# Designing a minibinder for a haloalkane dehalogenase

The target is a haloalkane dehalogenase 2 family protein from Actinomycetes: MRGIVLGNTWFWPADDFAPKLFSRVMSSPPMQYAILRHNFFVERLIPAGTEHRPSDAVMEHYRAVQPSPDARKGVAEMPKQILAAHPLLARLAREVPAKLGAKPALFVWGMKDFAFRQGPTLPRMRAAFPDHVLVELPTAKHFIQEDAPDRIAAAIVERFG

The starting design is an 89-residue minibinder: NRRILRNARRIIRATERKLKYDDENRNPDDNPDDIYYDRLFVLVTLAEYLKLLIELFEKQGDKDSVKEAKDYLKEVKELYKKYVPPFAP

The predicted pose of the binder on its target:
């Protein structure tokens, strides 16, 4: 493996108040109903997590991949796992730096993402991967692949090309 | 609907207590940008949840629950005004 590219993500237990509150709200029965029956993830979260709303064609593609409540079970489950997957995240917090930390890393980070800019997210990433380059995307939010795809591709080529 | 609103109120009150505690016990070394984004995440999440509840209760025709949820949304907006702007970048 030549190196690791990480963007707006984490691998340790979410012990802070904000992610716990998010998980609790998203796991609540009214929100679960909205995610499964009204496609809340595609219709509300993707636009909220992008600086530039995806085109109608891109939005229709997201809808087509998740056309039914059965197809949406994964996105309904993810916020529950922020808290429930604590043992897995505790293991990753130990093993990612130990097993992957020596690899060259590229961080590509949307700086308007309020979910993963908070607290020690970037300092913790930097500590886990001492050999890294950080590319800040000053106007991108959480879904950086929608906000800045060409910048991400250029950064990968520059770092690892 | 009553259980849903009771749970929403509990979350709002816990959030208010947390915000007050953090202000009273603020570490001067904390990055104000991190405080801003953390509080933004919490309060936007609550506001969007309450907006969803209002839509659901309106579809049911439950006018009392709509009023209560709107009052809670107003409370969340007041928490936003009090606790978020002091740390804006």

The target site combines a largely hydrophobic helical surface (F17, A18, L21, F22, V25, P30, M31, A34, F40), bordered by R24 and R44, with a loop running from M111 to P120. The binder meets it with helix 1 (including positions 4 to 18) and helix 2 (including 33 to 56).

Nothing here has been made or tested, so all structures and binding effects are predictions. Each round mutates the binder in the best design so far and is judged against that design.

## Round 1: R10Y, K18F, L53N

Here is the deal with R10Y, K18F and L53N: predicted binding is far worse. Originally, binder R10 grazes target R24, K18 lies against target F17, and L53 covers target P30. The variant cannot be placed reliably, so its contacts offer no explanation.

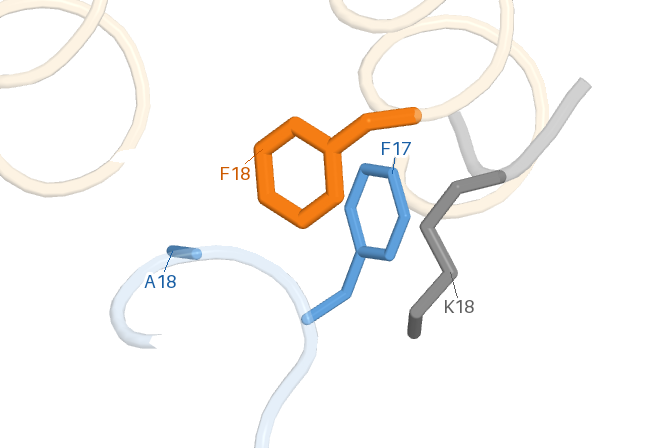
K18F near target F17 and A18, with the old side chain gray, the new one orange and target residues blue. Throughout, dashed lines are the polar contacts of just the one model drawn; only those that persist from model to model count as bonds in the text.

## Round 2: Y37L, F41Y, T45N

Y37L, F41Y and T45N on the target: a large predicted impairment. The binder docks differently. Position 41 leaves target A18, F22, F114 and A115 for M26, M31 and F40, position 37 moves from the loop to H38 and R44, and N45 keeps only V25. Added polarity at 41 and 45 may suit this greasy surface poorly.

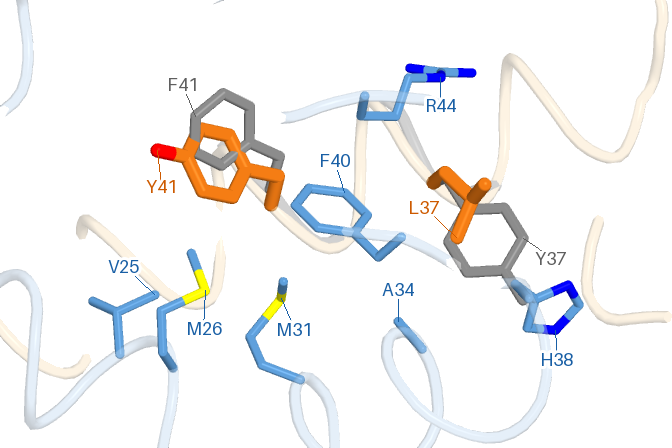
F41Y and Y37L near target M31, H38, F40 and R44, with the old binder overlaid on the new pose.

## Round 3: D33Y, L50P, L56I

For D33Y, L50P and L56I, the computed effect on binding is about nil. Binder positions 33 and 50 start without steady target contacts; Y33 now just brushes target Q118, and I56 loosens leucine's contact with target P30. Proline usually strains a helix, yet this combination tolerates it.

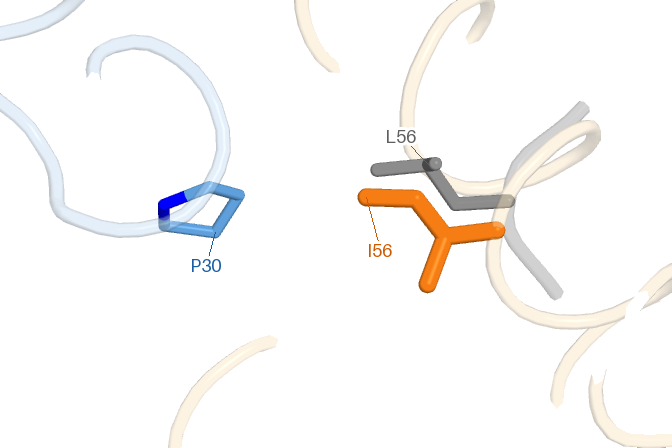
L56I beside target P30.

## Round 4: D34W, L46F, Y49W

The D34W, L46F, Y49W variant is predicted to bind far worse. In a new pose, binder position 34 trades target G119 for R44 and P47, position 46 loses L21, and position 49 swaps V25, S28 and P30 for F17 and L21. The added bulk may not fit the original arrangement.

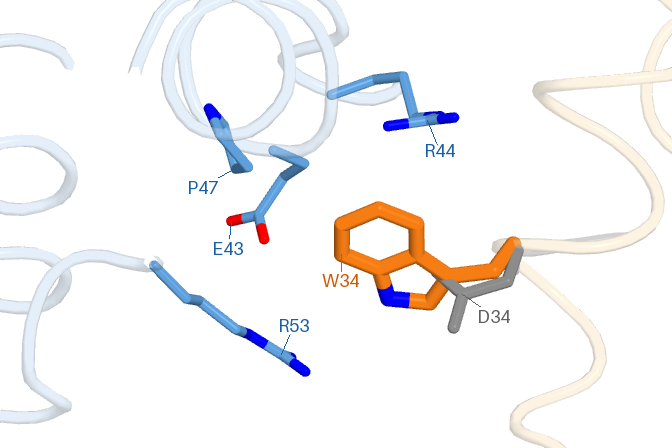
D34W near target R44 and P47, with the old binder overlaid on the new pose.

## Round 5: T15I, Y37W, V42A

T15I, Y37W and V42A together: a probable large impairment in modelled binding. Binder I15 adds target L21 to F17, W37 keeps F114 and R117, and A42 keeps F17 and A18. Binder I11 and T45 lose target L21, but they also do so in round 3, so the contacts leave this drop unexplained.

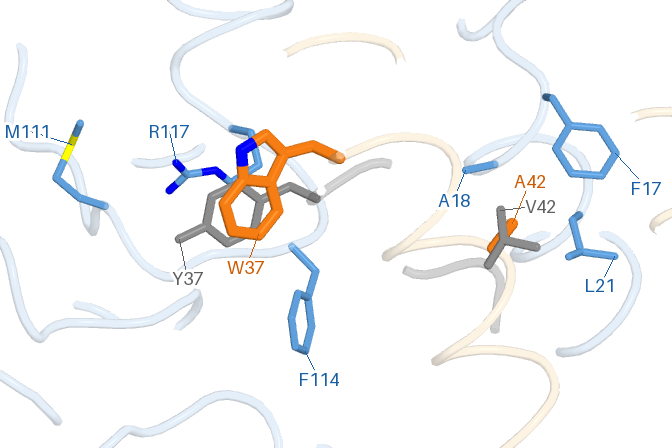
Y37W and V42A with target F17, A18, F114 and R117.

## Round 6: D38Y, F41V, E55Q

The predicted effect of D38Y, F41V and E55Q is strongly unfavorable. Binder Y38 sits more firmly against target A18, and Q55 gives up a faint contact with R44. V41 retains only F114, losing A18, F22 and A115. Valine is probably too short to bridge the target's helix and loop as phenylalanine does.

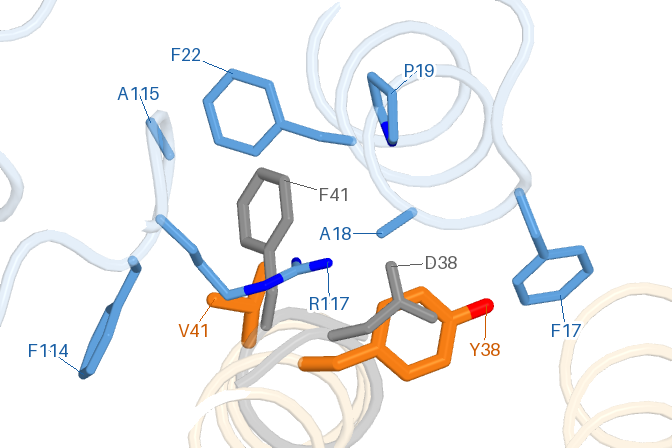
F41V and D38Y with target A18, F22, F114 and A115.

## Round 7: Y37R, L46E, E48D

With Y37R, L46E and E48D, the binder is expected to bind about the same. Its R37 keeps target R117 but loses F114, and E46 still touches L21. The shorter D48 loses the salt bridge to target R44, which suggests that this ion pair is dispensable.

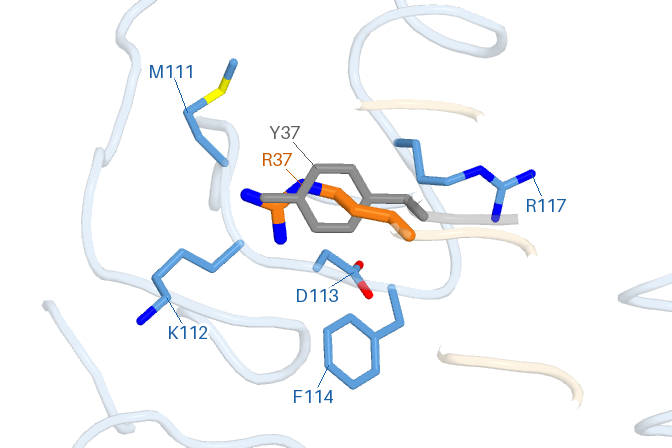
Y37R near target F114 and R117.

## Round 8: R10K, I11V, K18A

R10K, I11V and K18A on the target: a steep predicted impairment. The pose shifts, taking binder position 11 from target L21 and R24 to V25 and P30, and position 18 from F17 to L21. K10 loses a faint contact with R24. Smaller side chains may let helix 1 slide, though no single mutation can be blamed.

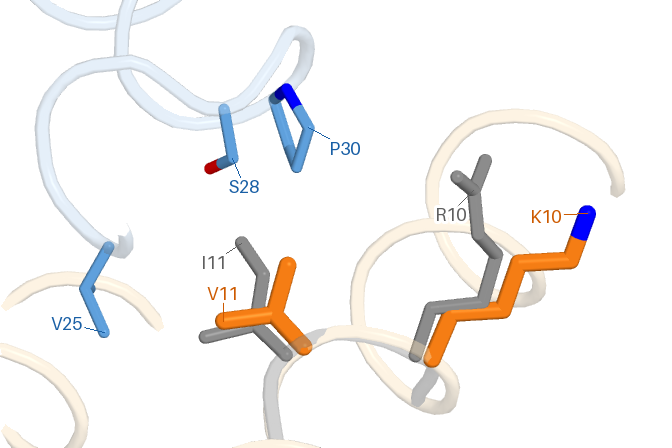
I11V and R10K near target V25, S28 and P30, with the old binder overlaid on the new pose.

## Round 9: I11L, T15V, T45I

I11L, T15V and T45I have essentially no computed effect on binding. Binder L11 keeps target L21 but loses R24, V15 adds L21 to F17, and I45 meets L21, F22 and V25 just as threonine does. Making these positions more hydrophobic brings no evident net gain.

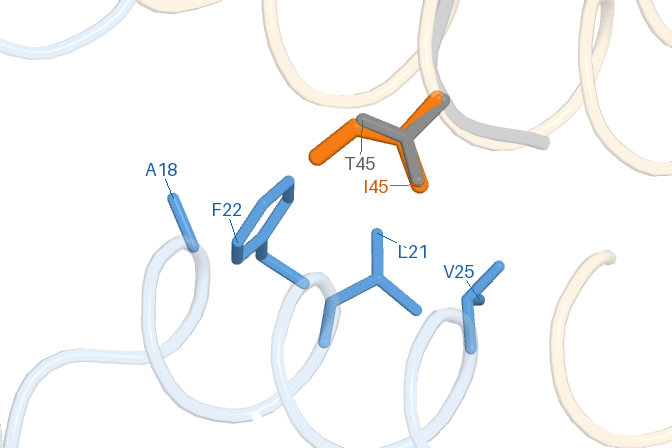
T45I among target L21, F22 and V25.

## Round 10: A14R, Y49K, E55D

The A14R, Y49K, E55D variant is predicted to bind worse. The binder adopts another pose, with position 49 moving from target V25, S28 and P30 to F17 and L21. Positions 14 and 55 lose their light contacts with F17 and R44. Since tryptophan at 49 also accompanies redocking, tyrosine may help hold the original placement.

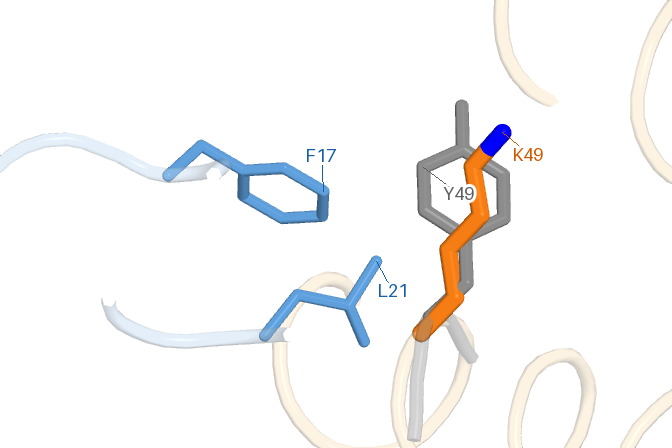
Y49K near target F17 and L21, with the old binder overlaid on the new pose.

## Round 11: A14E, Y37L, D38N

A14E, Y37L and D38N together: a probable improvement in predicted binding. Binder position 14, which only skimmed target F17, now forms a salt bridge with R24. L37 adds target K112 to F114 and R117, and position 38 exchanges a faint A18 contact for packing and a hydrogen bond with R117. Polar partners for the two arginines plausibly help.

All three mutations carry forward. Y37L also appears in round 2, a reminder that a combination's outcome says little about any one member.

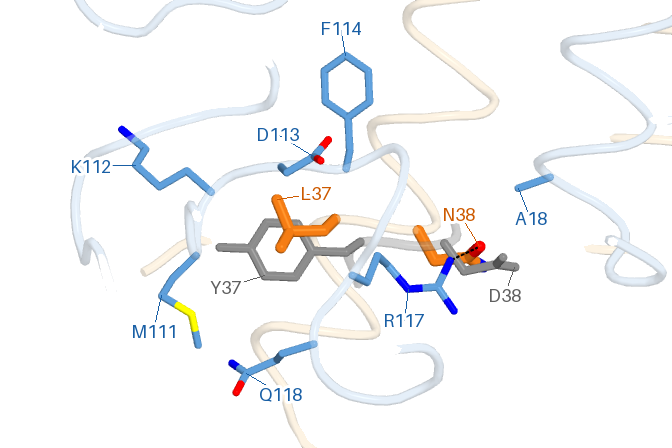
Y37L and D38N with target K112, F114 and R117.

## Round 12: F41R, L46Q, L56I

For F41R, L46Q and L56I, the computed effect on binding is unfavorable. The binder redocks: position 41 leaves its hydrophobic pocket for target F40, Q46 loses L21, and position 56 moves from target P30 and Y33 to F17. Earlier variants tolerate I56 and a polar residue at 46, making the charge at 41 the likeliest cause.

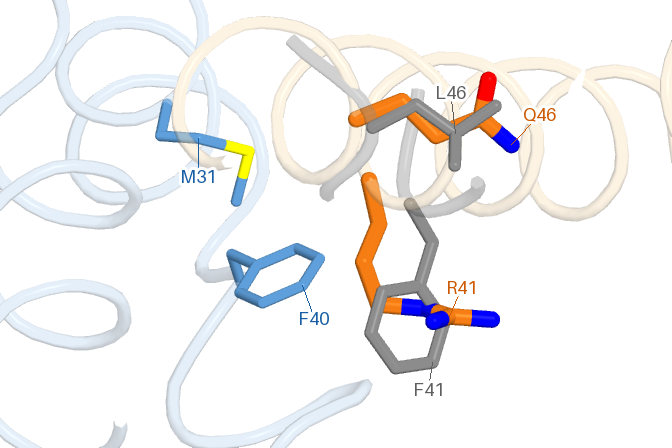
F41R and L46Q with target M31 and F40, with the old binder overlaid on the new pose.

## Round 13: I11L, E14A, L37Y

With I11L, E14A and L37Y, predicted binding stays about the same. Binder positions 11 and 37 keep their partners, while A14 exchanges the R24 salt bridge for contact with target F17. Binder N38 loses its hydrogen bond to target R117, but binder D33 and D34 form salt bridges there, perhaps compensating. Neither E14 nor L37 therefore looks essential.

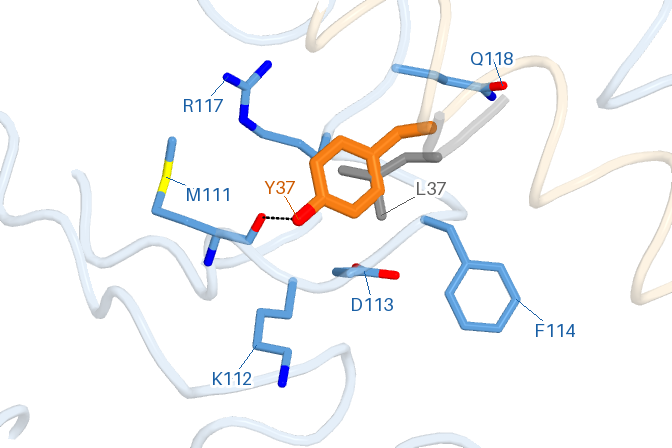
L37Y with target K112, F114 and R117.

## Round 14: N7F, I11L, L52V

N7F, I11L and L52V on the target: a predicted improvement. Binder position 7, previously without a steady contact, now rests against target R24, as aromatic rings often do with arginine. L11 keeps L21, and the compact V52 adds target F40 to M31 and A34.

This variant becomes the best design so far. I11L appears in two neutral rounds, so F7 or V52 seems the likelier source of the gain.

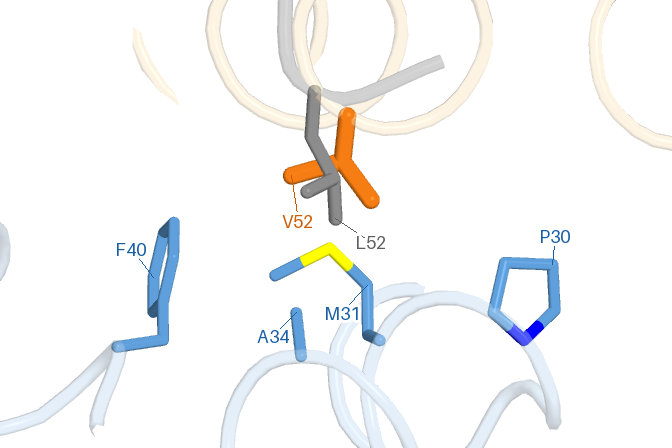
L52V with target M31, A34 and F40.

## Round 15: L37E, L40I, K51Y

The predicted effect of L37E, L40I and K51Y is heavily unfavorable. Binder E37 keeps target F114 but loses K112 and R117, I40 loses F114, and binder D34 loses its hydrogen bond to the G119 backbone. Y51 removes a positive charge near target R44, but any benefit appears outweighed by the weaker grip on the loop.

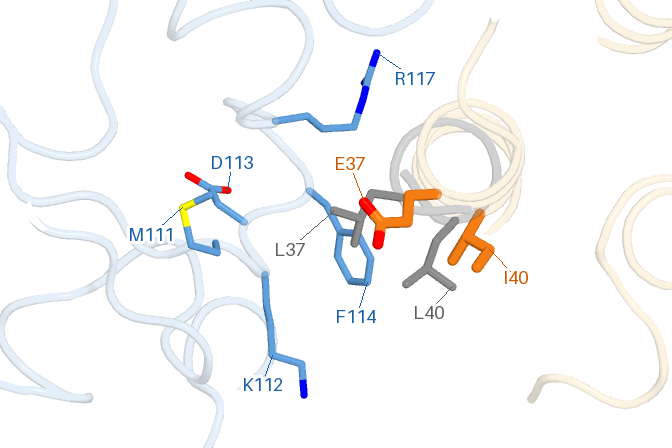
L37E and L40I near target K112, F114 and R117.

## Round 16: K18W, V52W, L53W

The K18W, V52W, L53W variant is expected to bind far worse. Binder W18 keeps target F17, W52 trades M31 for H38 and R44, and W53 adds M31 to P30. Meanwhile, binder L11 loses target L21, and E14 and T15 lose F17. The large rings may lever helix 1 away from its hydrophobic partners.

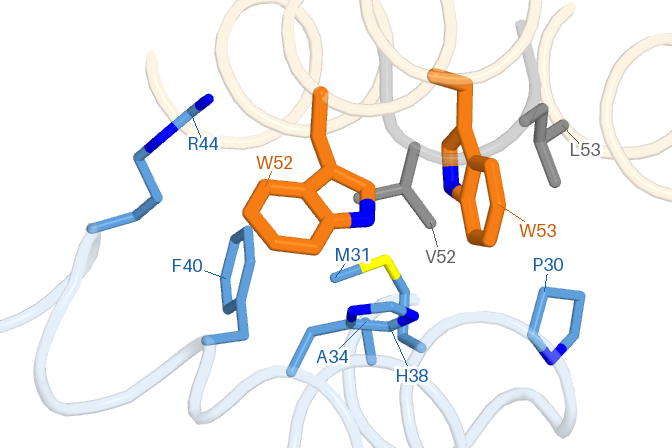
V52W and L53W with target P30, M31, H38 and R44.

## Round 17: R10K, L11N, K18S

R10K, L11N and K18S together: probably a wash for computed binding. Binder K10 no longer sits near the like-charged target R24, N11 keeps L21 and hydrogen bonds to R24, and S18 still touches F17. These positions can evidently accept polar residues, and a small side chain at 18 is unlikely to explain round 8 by itself.

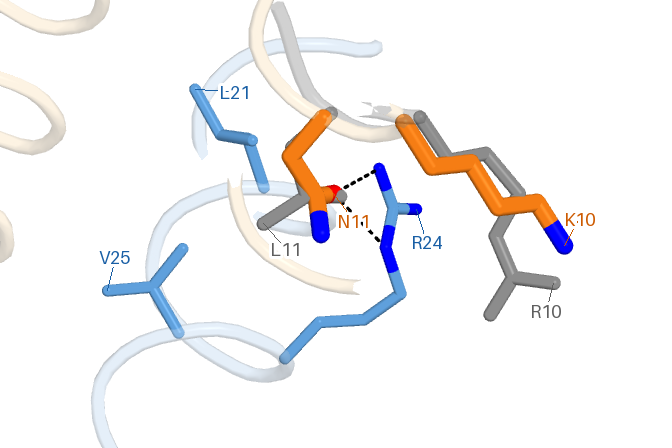
L11N and R10K near target L21 and R24.

## Round 18: D34L, F41M, V42M

For D34L, F41M and V42M, the modelled effect on binding is sharply unfavorable. Both methionines keep their predecessors' partners. Binder L34 touches target R117, G119 and P120 but loses aspartate's hydrogen bonds to the loop, and binder F7 loses target R24. Missing hydrogen bonds and more flexible core side chains could both contribute.

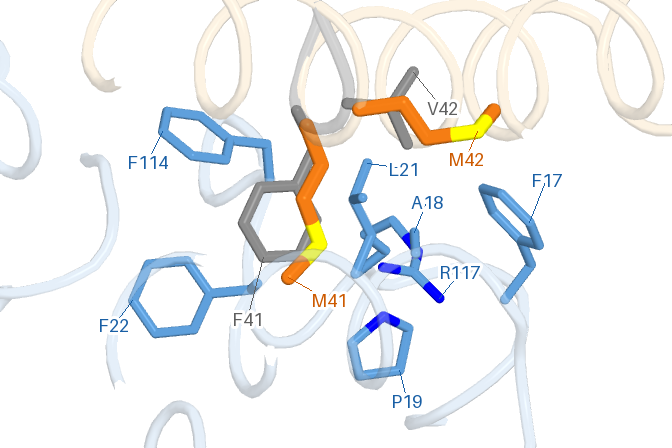
F41M and V42M with target F17, A18, L21, F22 and F114.

## What the target wants

The best design overall comes from round 14 and carries N7F, I11L, A14E, Y37L, D38N and L52V. It is predicted to bind far better than the start, with a confidently modelled interface.

Its sequence is: NRRILRFARRLIRETERKLKYDDENRNPDDNPDDIYLNRLFVLVTLAEYLKVLIELFEKQGDKDSVKEAKDYLKEVKELYKKYVPPFAP

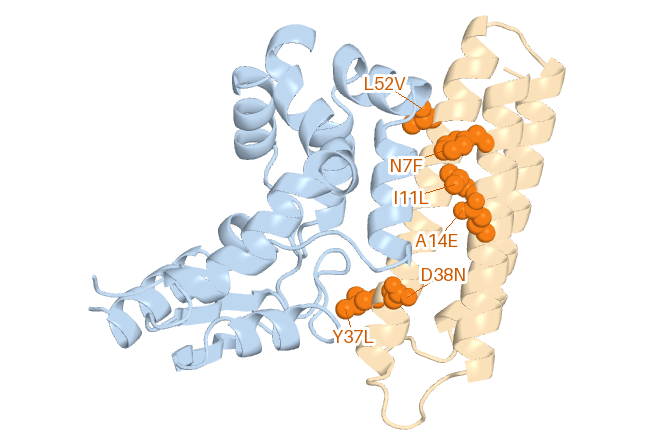
The final complex, with the target pale blue, the binder pale orange and side chains that differ from the start as orange spheres.

The predictions favor a hydrophobic center on helix 2. Binder F41 bridges target A18, P19, F22, F114 and A115, and every variant replacing it fares worse, though always alongside other mutations. Around it, the favored binder residues are V42 against target F17, A18 and L21, threonine or isoleucine at 45 against F22 and V25, and Y49 against V25 and M31. Compact V52 and L53 cover the target's P30 to F40 region.

At the target loop, the predictions favor binder D34 and N38 as hydrogen-bonding partners, leucine or tyrosine at 37, and L40 against F114. On helix 1, they favor F7 and E14 beside target R24, although that salt bridge appears optional, as does the one from binder E48 to target R44.

Combinations that replace F41, D34 or Y49, or that add tryptophans to the interface, are predicted to weaken binding and are best avoided.